Interviewer: A phenylalanine on one of the target's strands meets both a loop and the long helix of our 73-residue minibinder. The target is a DUF1439 domain-containing protein from Oceanospirillaceae.

Target sequence: MKKIYAALTGPRSALLLIMVLASAVSDAYEMRVSELQLQQALNERMPLIQQRGIFTLTLTQPQLTLLKDHQRAQIRAHARVVTRIGLQSQGMVTVDGKVRYQKDNYSFFIDDARVTELDLKGLSASLQPQLISILQNAVVPEMEKQPVYTLSDQEMTQAMARMMLQDVRIEGNEVVLELNPF

Starting binder: DNRFNFDFDDDFEFDFNSEDPREVLEEVAGEDDDDDDDFSPRDLFFLAVILLRALIRAVRILFFFFVQRLRNL

The predicted pose of the binder on its target:
Amino acid sequence: MKKIYAALTGPRSALLLIMVLASAVSDAYEMRVSELQLQQALNERMPLIQQRGIFTLTLTQPQLTLLKDHQRAQIRAHARVVTRIGLQSQGMVTVDGKVRYQKDNYSFFIDDARVTELDLKGLSASLQPQLISILQNAVVPEMEKQPVYTLSDQEMTQAMARMMLQDVRIEGNEVVLELNPF
Amino acid sequence: DNRFNFDFDDDFEFDFNSEDPREVLEEVAGEDDDDDDDFSPRDLFFLAVILLRALIRAVRILFFFFVQRLRNL
């Protein structure tokens, strides 16, 4: 008689209740940002211009693709390179990488970045493989050692984000920001 | 929500620890090709750096957008 009631009210019943509550809390605090919204944000900030030495590089026409199966984000863009000595080259560049949020230092990193397309018309056929190799084997590894973005503690919205943001992941055509108010 | 208050050209500097790229180029490029009429290995290194900087700035726009969305909670 009493053994049946003890089994129904024992530690296993409390464990099941805890699992249900944990699931409900986790689902209540997500912010989703669509691929389309991110694409529009990119388009509004074009062109992106970089200059060093004799080179001026201009990026335009960005195409963002979220690769959910691999937790990767891909950017394909048009690059134009102009030199002071008259060389002009242009074409497409495509890179992808994994976005990682590191809560301990409130920083975003790009991991395992890969150059999947680089096709600059006007460079000789021997130079493009060398440029890809330098990008992939020298320049990208140095970028991966540094955060690409760190949330500030000097701006109220970012300071709130430092307290709330737990993780970033890709689901379907969305980036999911996992938030925990405590 | 004022997009023009947020000038994205925030002087993000992605630099290497070395001022001399020869150590990096030896690791990845191997032997010199002396029939190159257009660019030296150093020029290709600088081109690679600015290409990556531009792509990083594109990625930073995405993260900046995340912060903007949190303001609208």
């Amino acid at each position: 008689m009493k053994k049946i009631y003890a089994a129904l009210t024992g530690p296993r019943s409390a464990l099941l209740l805890i699992m249900v509550l944990a699931s409900a809390v986790s689902d209540a605090y997500e912010m989703r940002v669509s691929e389309l919204q991110l694409q529009q944000a990119l388009n509004e900030r074009m062109p992106l211009i970089q200059q060093r030495g004799i080179f001026t590089l201009t990026l335009t026409q960005p195409q963002l693709t979220l690769l959910k199966d691999h937790q990767r984000a891909q950017i394909r863009a048009h690059a134009r390179v102009v030199t002071r000595i008259g060389l002009q080259s242009q074409g497409m560049v495509t890179v992808d990488g994994k976005v990682r949020y590191q809560k301990d230092n409130y920083s975003f990193f790009i991991d395992d970045a890969r150059v999947t397309e680089l096709d600059l018309k006007g460079l000789s056929a021997s130079l493009q493989p060398q440029l890809i190799s330098i990008l992939q084997n020298a320049v990208v590894p140095e970028m991966e050692k540094q955060p690409v973005y760190t949330l500030s503690d000097q701006e109220m919205t970012q300071a709130m984000a430092r307290m709330m943001l737990q993780d970033v992941r890709i689901e379907g055509n969305e980036v999911v920001l996992e938030l925990n108010p405590f | 929500d004022n997009r023009f208050n947020f000038d994205f050209d925030d002087d993000f500097e992605f630099d290497f620890n070395s001022e001399d790229p020869r150590e990096v180029l030896e690791e990845v490029a191997g032997e010199d090709d002396d029939d190159d009429d257009d660019f030296s290995p150093r020029d290709l290194f600088f081109l690679a750096v600015i290409l990556l900087r531009a792509l990083i700035r594109a990625v930073r726009i995405l993260f900046f957008f995340f912060v903007q969305r949190l303001r609208n909670l």

What surrounds that residue?

Designer: That is target F55, at one end of a largely hydrophobic surface occupied by the binder's third helix. All structures and binding outcomes here are computed, with none measured. Each mutant is compared with the incumbent, the best binder so far.

Interviewer: What does F6E/D36M/A48I do?

Designer: Binder F6 and D36 only graze the target, while A48 sits against target I134 and L135. The mutant is predicted to bind worse. E6 and M36 make no lasting contact; I48 adds target L131 and V139, but the pose shifts. Crowding at 48 is plausible, though untested alone.

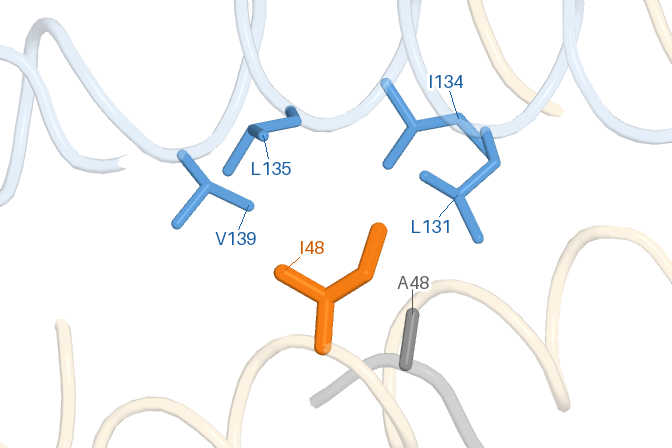
Binder A48I beside target L131, I134, L135 and V139, with the old side chain gray, the new orange and target residues blue. Dashes in these pictures mark polar contacts in a single prediction; the text follows the consensus of the predictions, so the two can differ.

Interviewer: And V67I?

Designer: V67, late in the long helix, touches target T157 and Q158. With isoleucine, the design is predicted to bind better and becomes the incumbent. I67 keeps Q158 and trades T157 for Y149, so its extra carbon probably helps it reach the aromatic ring.

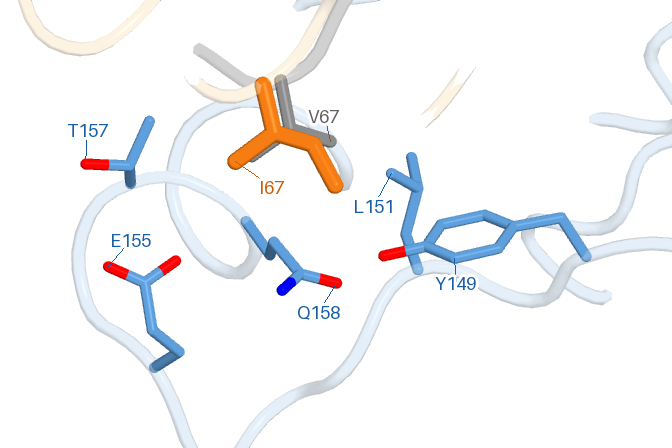
Binder V67I with target Y149, L151, E155, T157 and Q158.

Interviewer: How about D15W?

Designer: This loop aspartate has a backbone hydrogen bond to target Q146. Predicted binding gets worse. Tryptophan lies against target E142, M143 and Q146, but the bond disappears and binder F14 loses M143. The bulky ring may displace existing interactions.

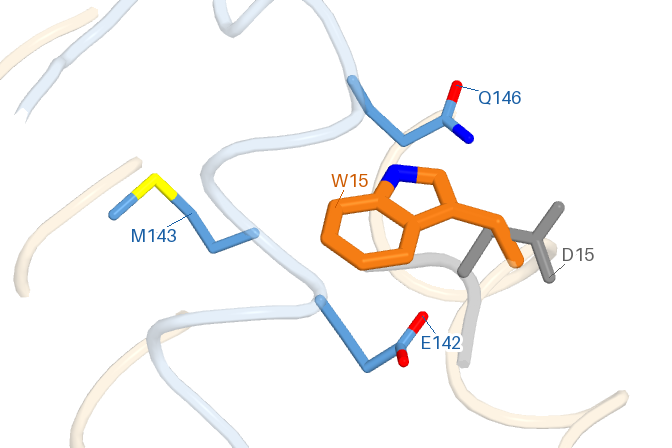
Binder D15W with target E142, M143 and Q146.

Interviewer: What about R53W/L62F/R71H?

Designer: R53 rests on target Q50, and L62 nestles among L38, L42 and L64. R71 touches target T157 and forms a salt bridge with E155. This combination is predicted to bind far worse. It has no reliable placement, so an overfilled pocket at 62 is only a guess.

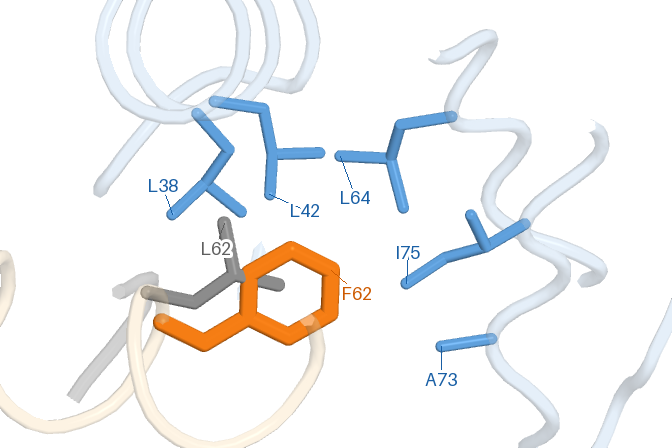
Binder L62F with target L38, L42, L64, A73 and I75.

Interviewer: And R3E/L51A/F65L?

Designer: R3 lies near the like-charged target R45. L51 contacts target L57 and V93, while F65 covers V33, Q37, L38 and A41. Far worse binding is predicted, and the pose moves. E3 finds no stable partner, A51 retains only V93, and L65 merely brushes its neighbours. Shrinking two hydrophobic side chains probably leaves gaps, though their effects cannot be separated.

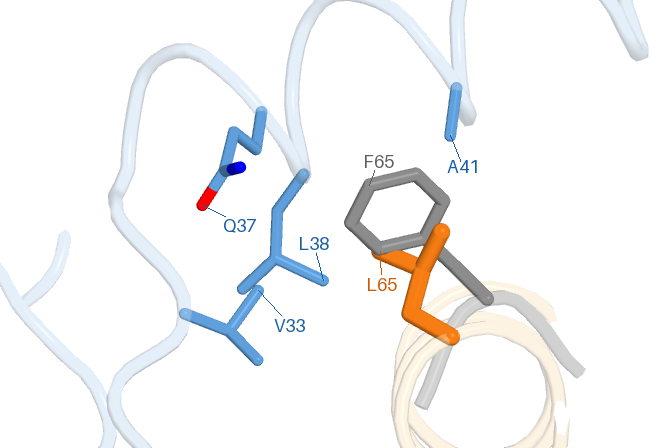
Binder F65L with target V33, Q37, L38 and A41.

Interviewer: What happens with L47F?

Designer: L47 sits among target F55, V81 and L131. The phenylalanine version is predicted to bind worse. It keeps those partners and adds L120, yet binder F45 and F46 lose their contacts with target I134 and R52. The larger ring may disturb the neighbouring fit.

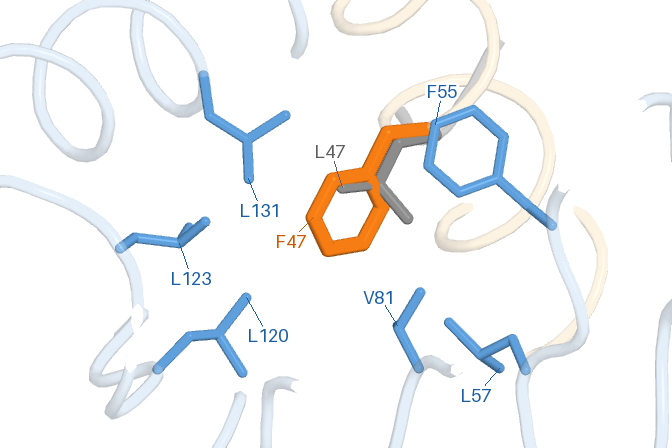
Binder L47F with target F55, L57, V81, L120, L123 and L131.

Interviewer: And F8L/D15N/R53N?

Designer: F8 leans on target R45, D15 has its backbone bond to Q146, and R53 lies against Q50. Predicted binding is about the same, so the incumbent stays. L8 loosens from R45, N15 preserves the backbone bond, and N53 hydrogen-bonds to Q50. Small gains and losses may cancel.

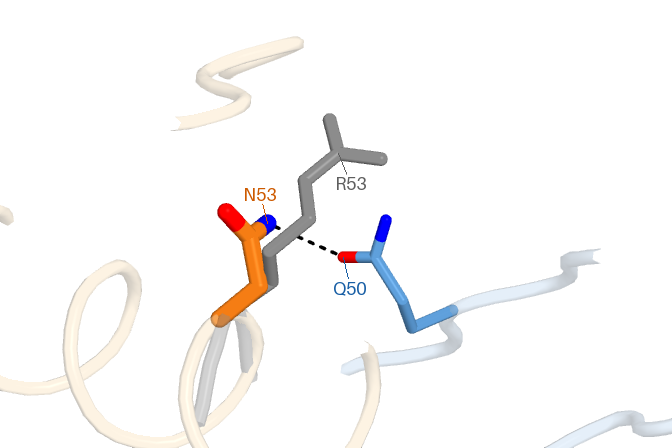
Binder R53N with target Q50.

Interviewer: What does L47Q do?

Designer: It replaces that leucine between target F55, V81 and L131, and is predicted to bind far worse. No trustworthy pose emerges. A polar amide is probably costly to bury here; together with L47F, this suggests that both shape and hydrophobicity matter.

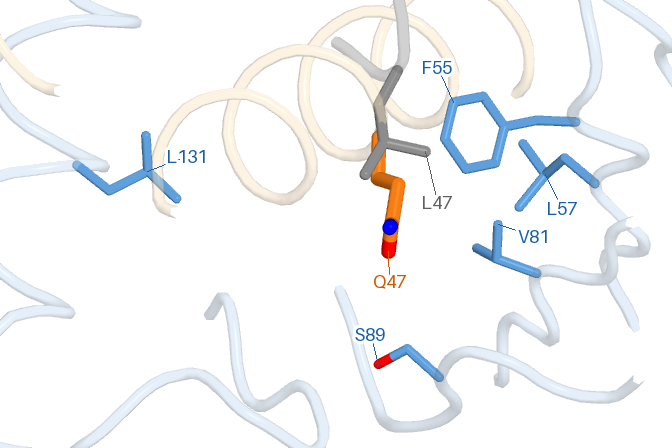
Binder L47Q with target F55, L57, V81, S89 and L131.

Interviewer: And F6L?

Designer: F6, in the first helix, just skims target R45. The prediction is essentially unchanged. L6 has no persistent contact, and there was probably little to lose.

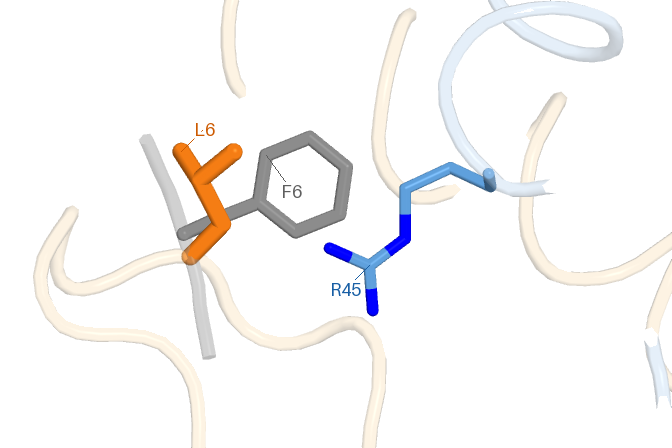
Binder F6L with target R45.

Interviewer: How does L47M/L51F/L73S fare?

Designer: L47 occupies its patch by target F55, L51 meets L57 and V93, and terminal L73 brushes Y29, M31 and L179. Together, the substitutions are predicted to bind far worse. M47 keeps its partners and S73 grazes M31. F51 additionally reaches target A79, V81, L118 and L120, but binder L55, I56 and I67 lose contacts. The ring may wedge the helix outward, although no mutant isolates it.

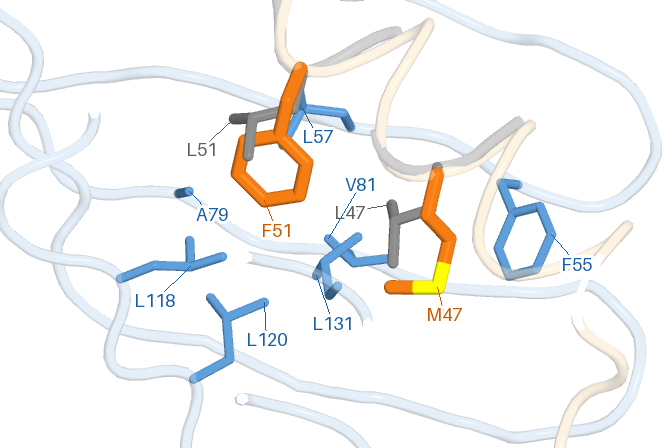
Binder L51F and L47M with target F55, L57, A79, V81, L118, L120 and L131.

Interviewer: What about P41M/I61L/R71Q?

Designer: P41 lightly meets target I134, I61 contacts A41, L42, R45 and L48, and R71 pairs with E155. Binding is predicted to be far worse. M41 stays peripheral, L61 loses target A41 and L42, and Q71 loses the salt bridge. Isoleucine's branching may suit 61 better, but any of the three could contribute.

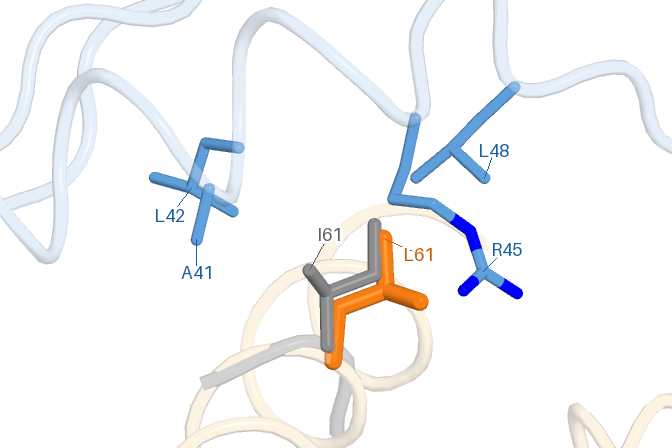
Binder I61L with target A41, L42, R45 and L48.

Interviewer: And L51V/I56K/V59E?

Designer: L51 lies on target L57 and V93, I56 on M143 and V148, and V59 loosely by I75 and I110. The mutant is predicted to bind far worse, with no dependable pose. Putting charges against nonpolar surface is a likely cause, and shortening 51 may add to it.

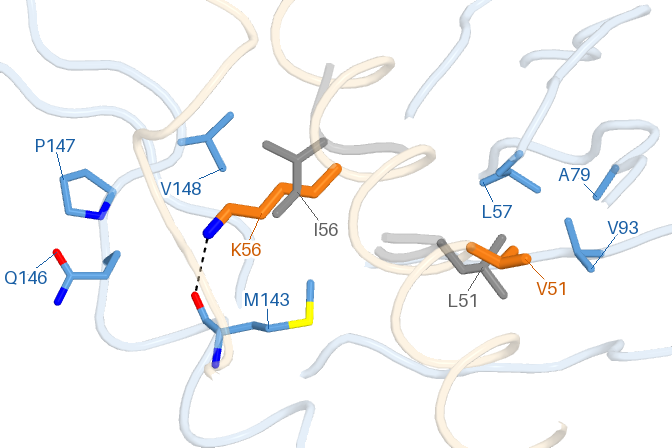
Binder L51V and I56K with target L57, A79, V93, M143, Q146, P147 and V148.

Interviewer: What about R71K?

Designer: R71 contacts target T157 and bridges to E155. Lysine is predicted to bind about as well. It keeps T157 without the salt bridge, suggesting that losing this bridge does not explain the earlier mutants involving 71.

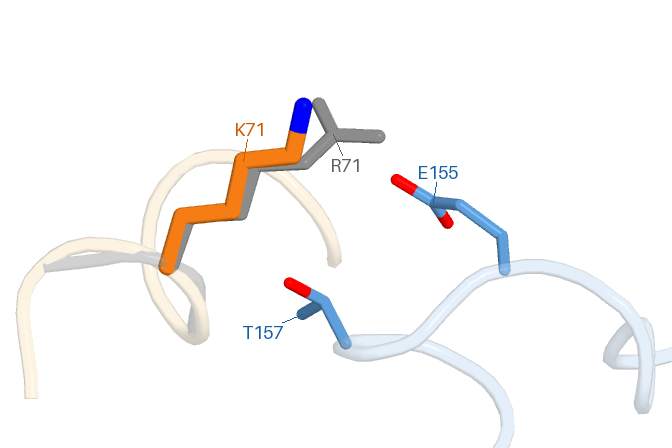
Binder R71K with target E155 and T157.

Interviewer: And F14V/F63I/R69Q?

Designer: F14 touches target E142, M143 and Q146, and F63 meets V99, F108 and Y149. R69 lies along target M31 and V33 and hydrogen-bonds to Q37. This mutant is predicted to bind better and takes over as incumbent. V14 disengages, I63 keeps F108 and Y149, and Q69 keeps M31 and V33 without the bond. Meanwhile, binder F66 gains target F108 and V168, and I67 trades Y149 for L151. A smaller residue at 63 may let the helix settle, but the credit belongs to the set.

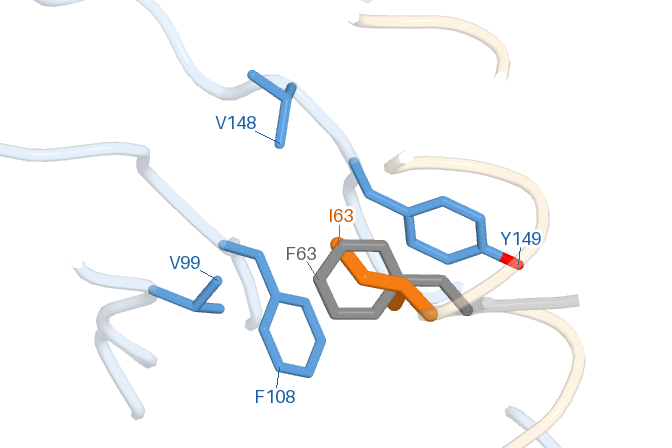
Binder F63I with target V99, F108, V148 and Y149.

Interviewer: What does S18D/V24I/I50G do?

Designer: S18 and V24 have no consistent partners in the incumbent, while I50 spans target Q50, R52, F55 and L57. Predicted binding hardly changes, and the incumbent remains. D18 stays free, I24 reaches target N137, and G50 makes only faint contact. Binder L47 and V49 pick up target L57 and R52, perhaps compensating.

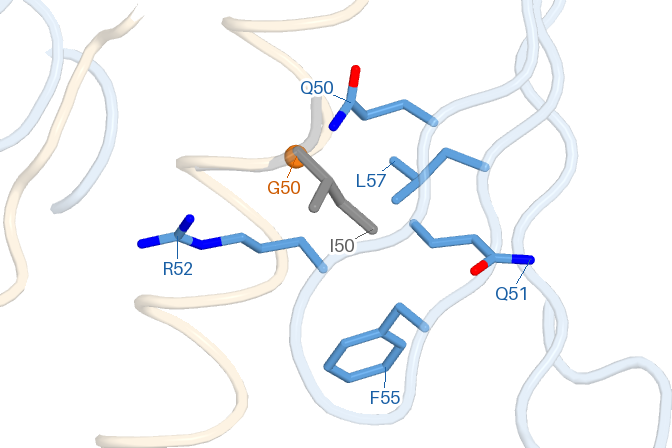
Binder I50G with target Q50, Q51, R52, F55 and L57.

Interviewer: And A29M?

Designer: A29, in the second helix, makes no regular contact. The mutant is predicted to bind about equally and is not kept. Methionine reaches target Q130, but that peripheral touch seems to add little.

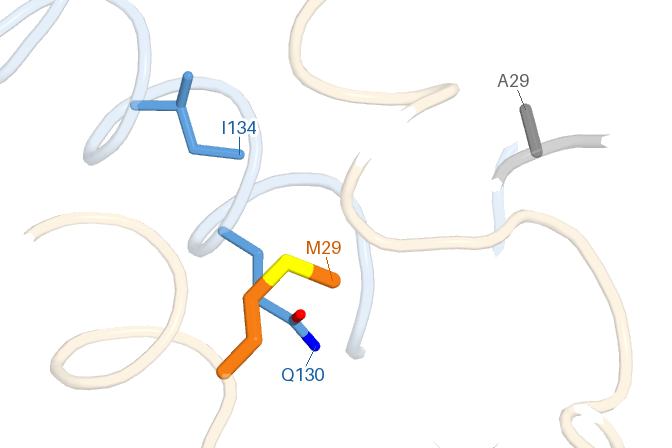
Binder A29M with target Q130 and I134, the old binder overlaid on the new pose.

Interviewer: Which design comes out best overall?

Designer: The one carrying F14V/F63I/V67I/R69Q. It is predicted to bind far better than the start, with a confidently modelled interface.

Final binder: DNRFNFDFDDDFEVDFNSEDPREVLEEVAGEDDDDDDDFSPRDLFFLAVILLRALIRAVRILIFFFIQQLRNL

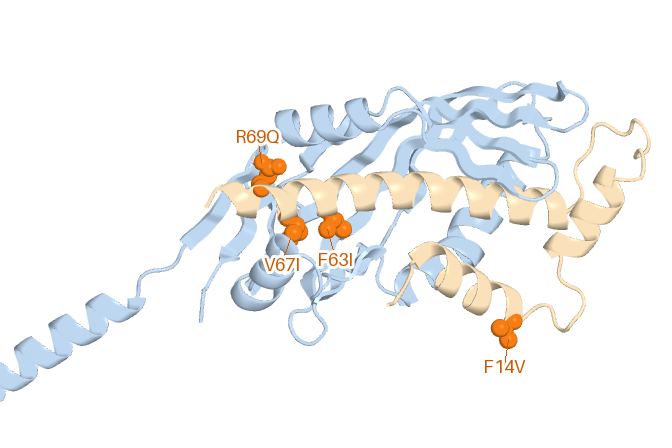
The final complex, with the target pale blue, the binder pale orange and side chains differing from the start as orange spheres.

Interviewer: What does this target want from a binder?

Designer: The predictions favor a long helix with a closely fitted hydrophobic face. The clearest single-position evidence supports leucine at binder 47, against target F55, V81 and L131, and isoleucine over valine at 67, near Q158.

Combined substitutions point, less firmly, to alanine at binder 48, medium aliphatic residues at 51, 56, 61, 62 and 63, and phenylalanine at 65. Binder F39, F66 and the hydrogen bond from R60 to the backbone of target V148 also support the modelled interface, but are untested. Binder positions 6, 29 and 71 tolerate the single substitutions tried.

The predictions argue against polar or charged groups on the buried face, oversized rings in occupied pockets, and tryptophan at binder 15. A side chain that touches more of the target can still lower predicted binding, probably by unsettling its neighbours.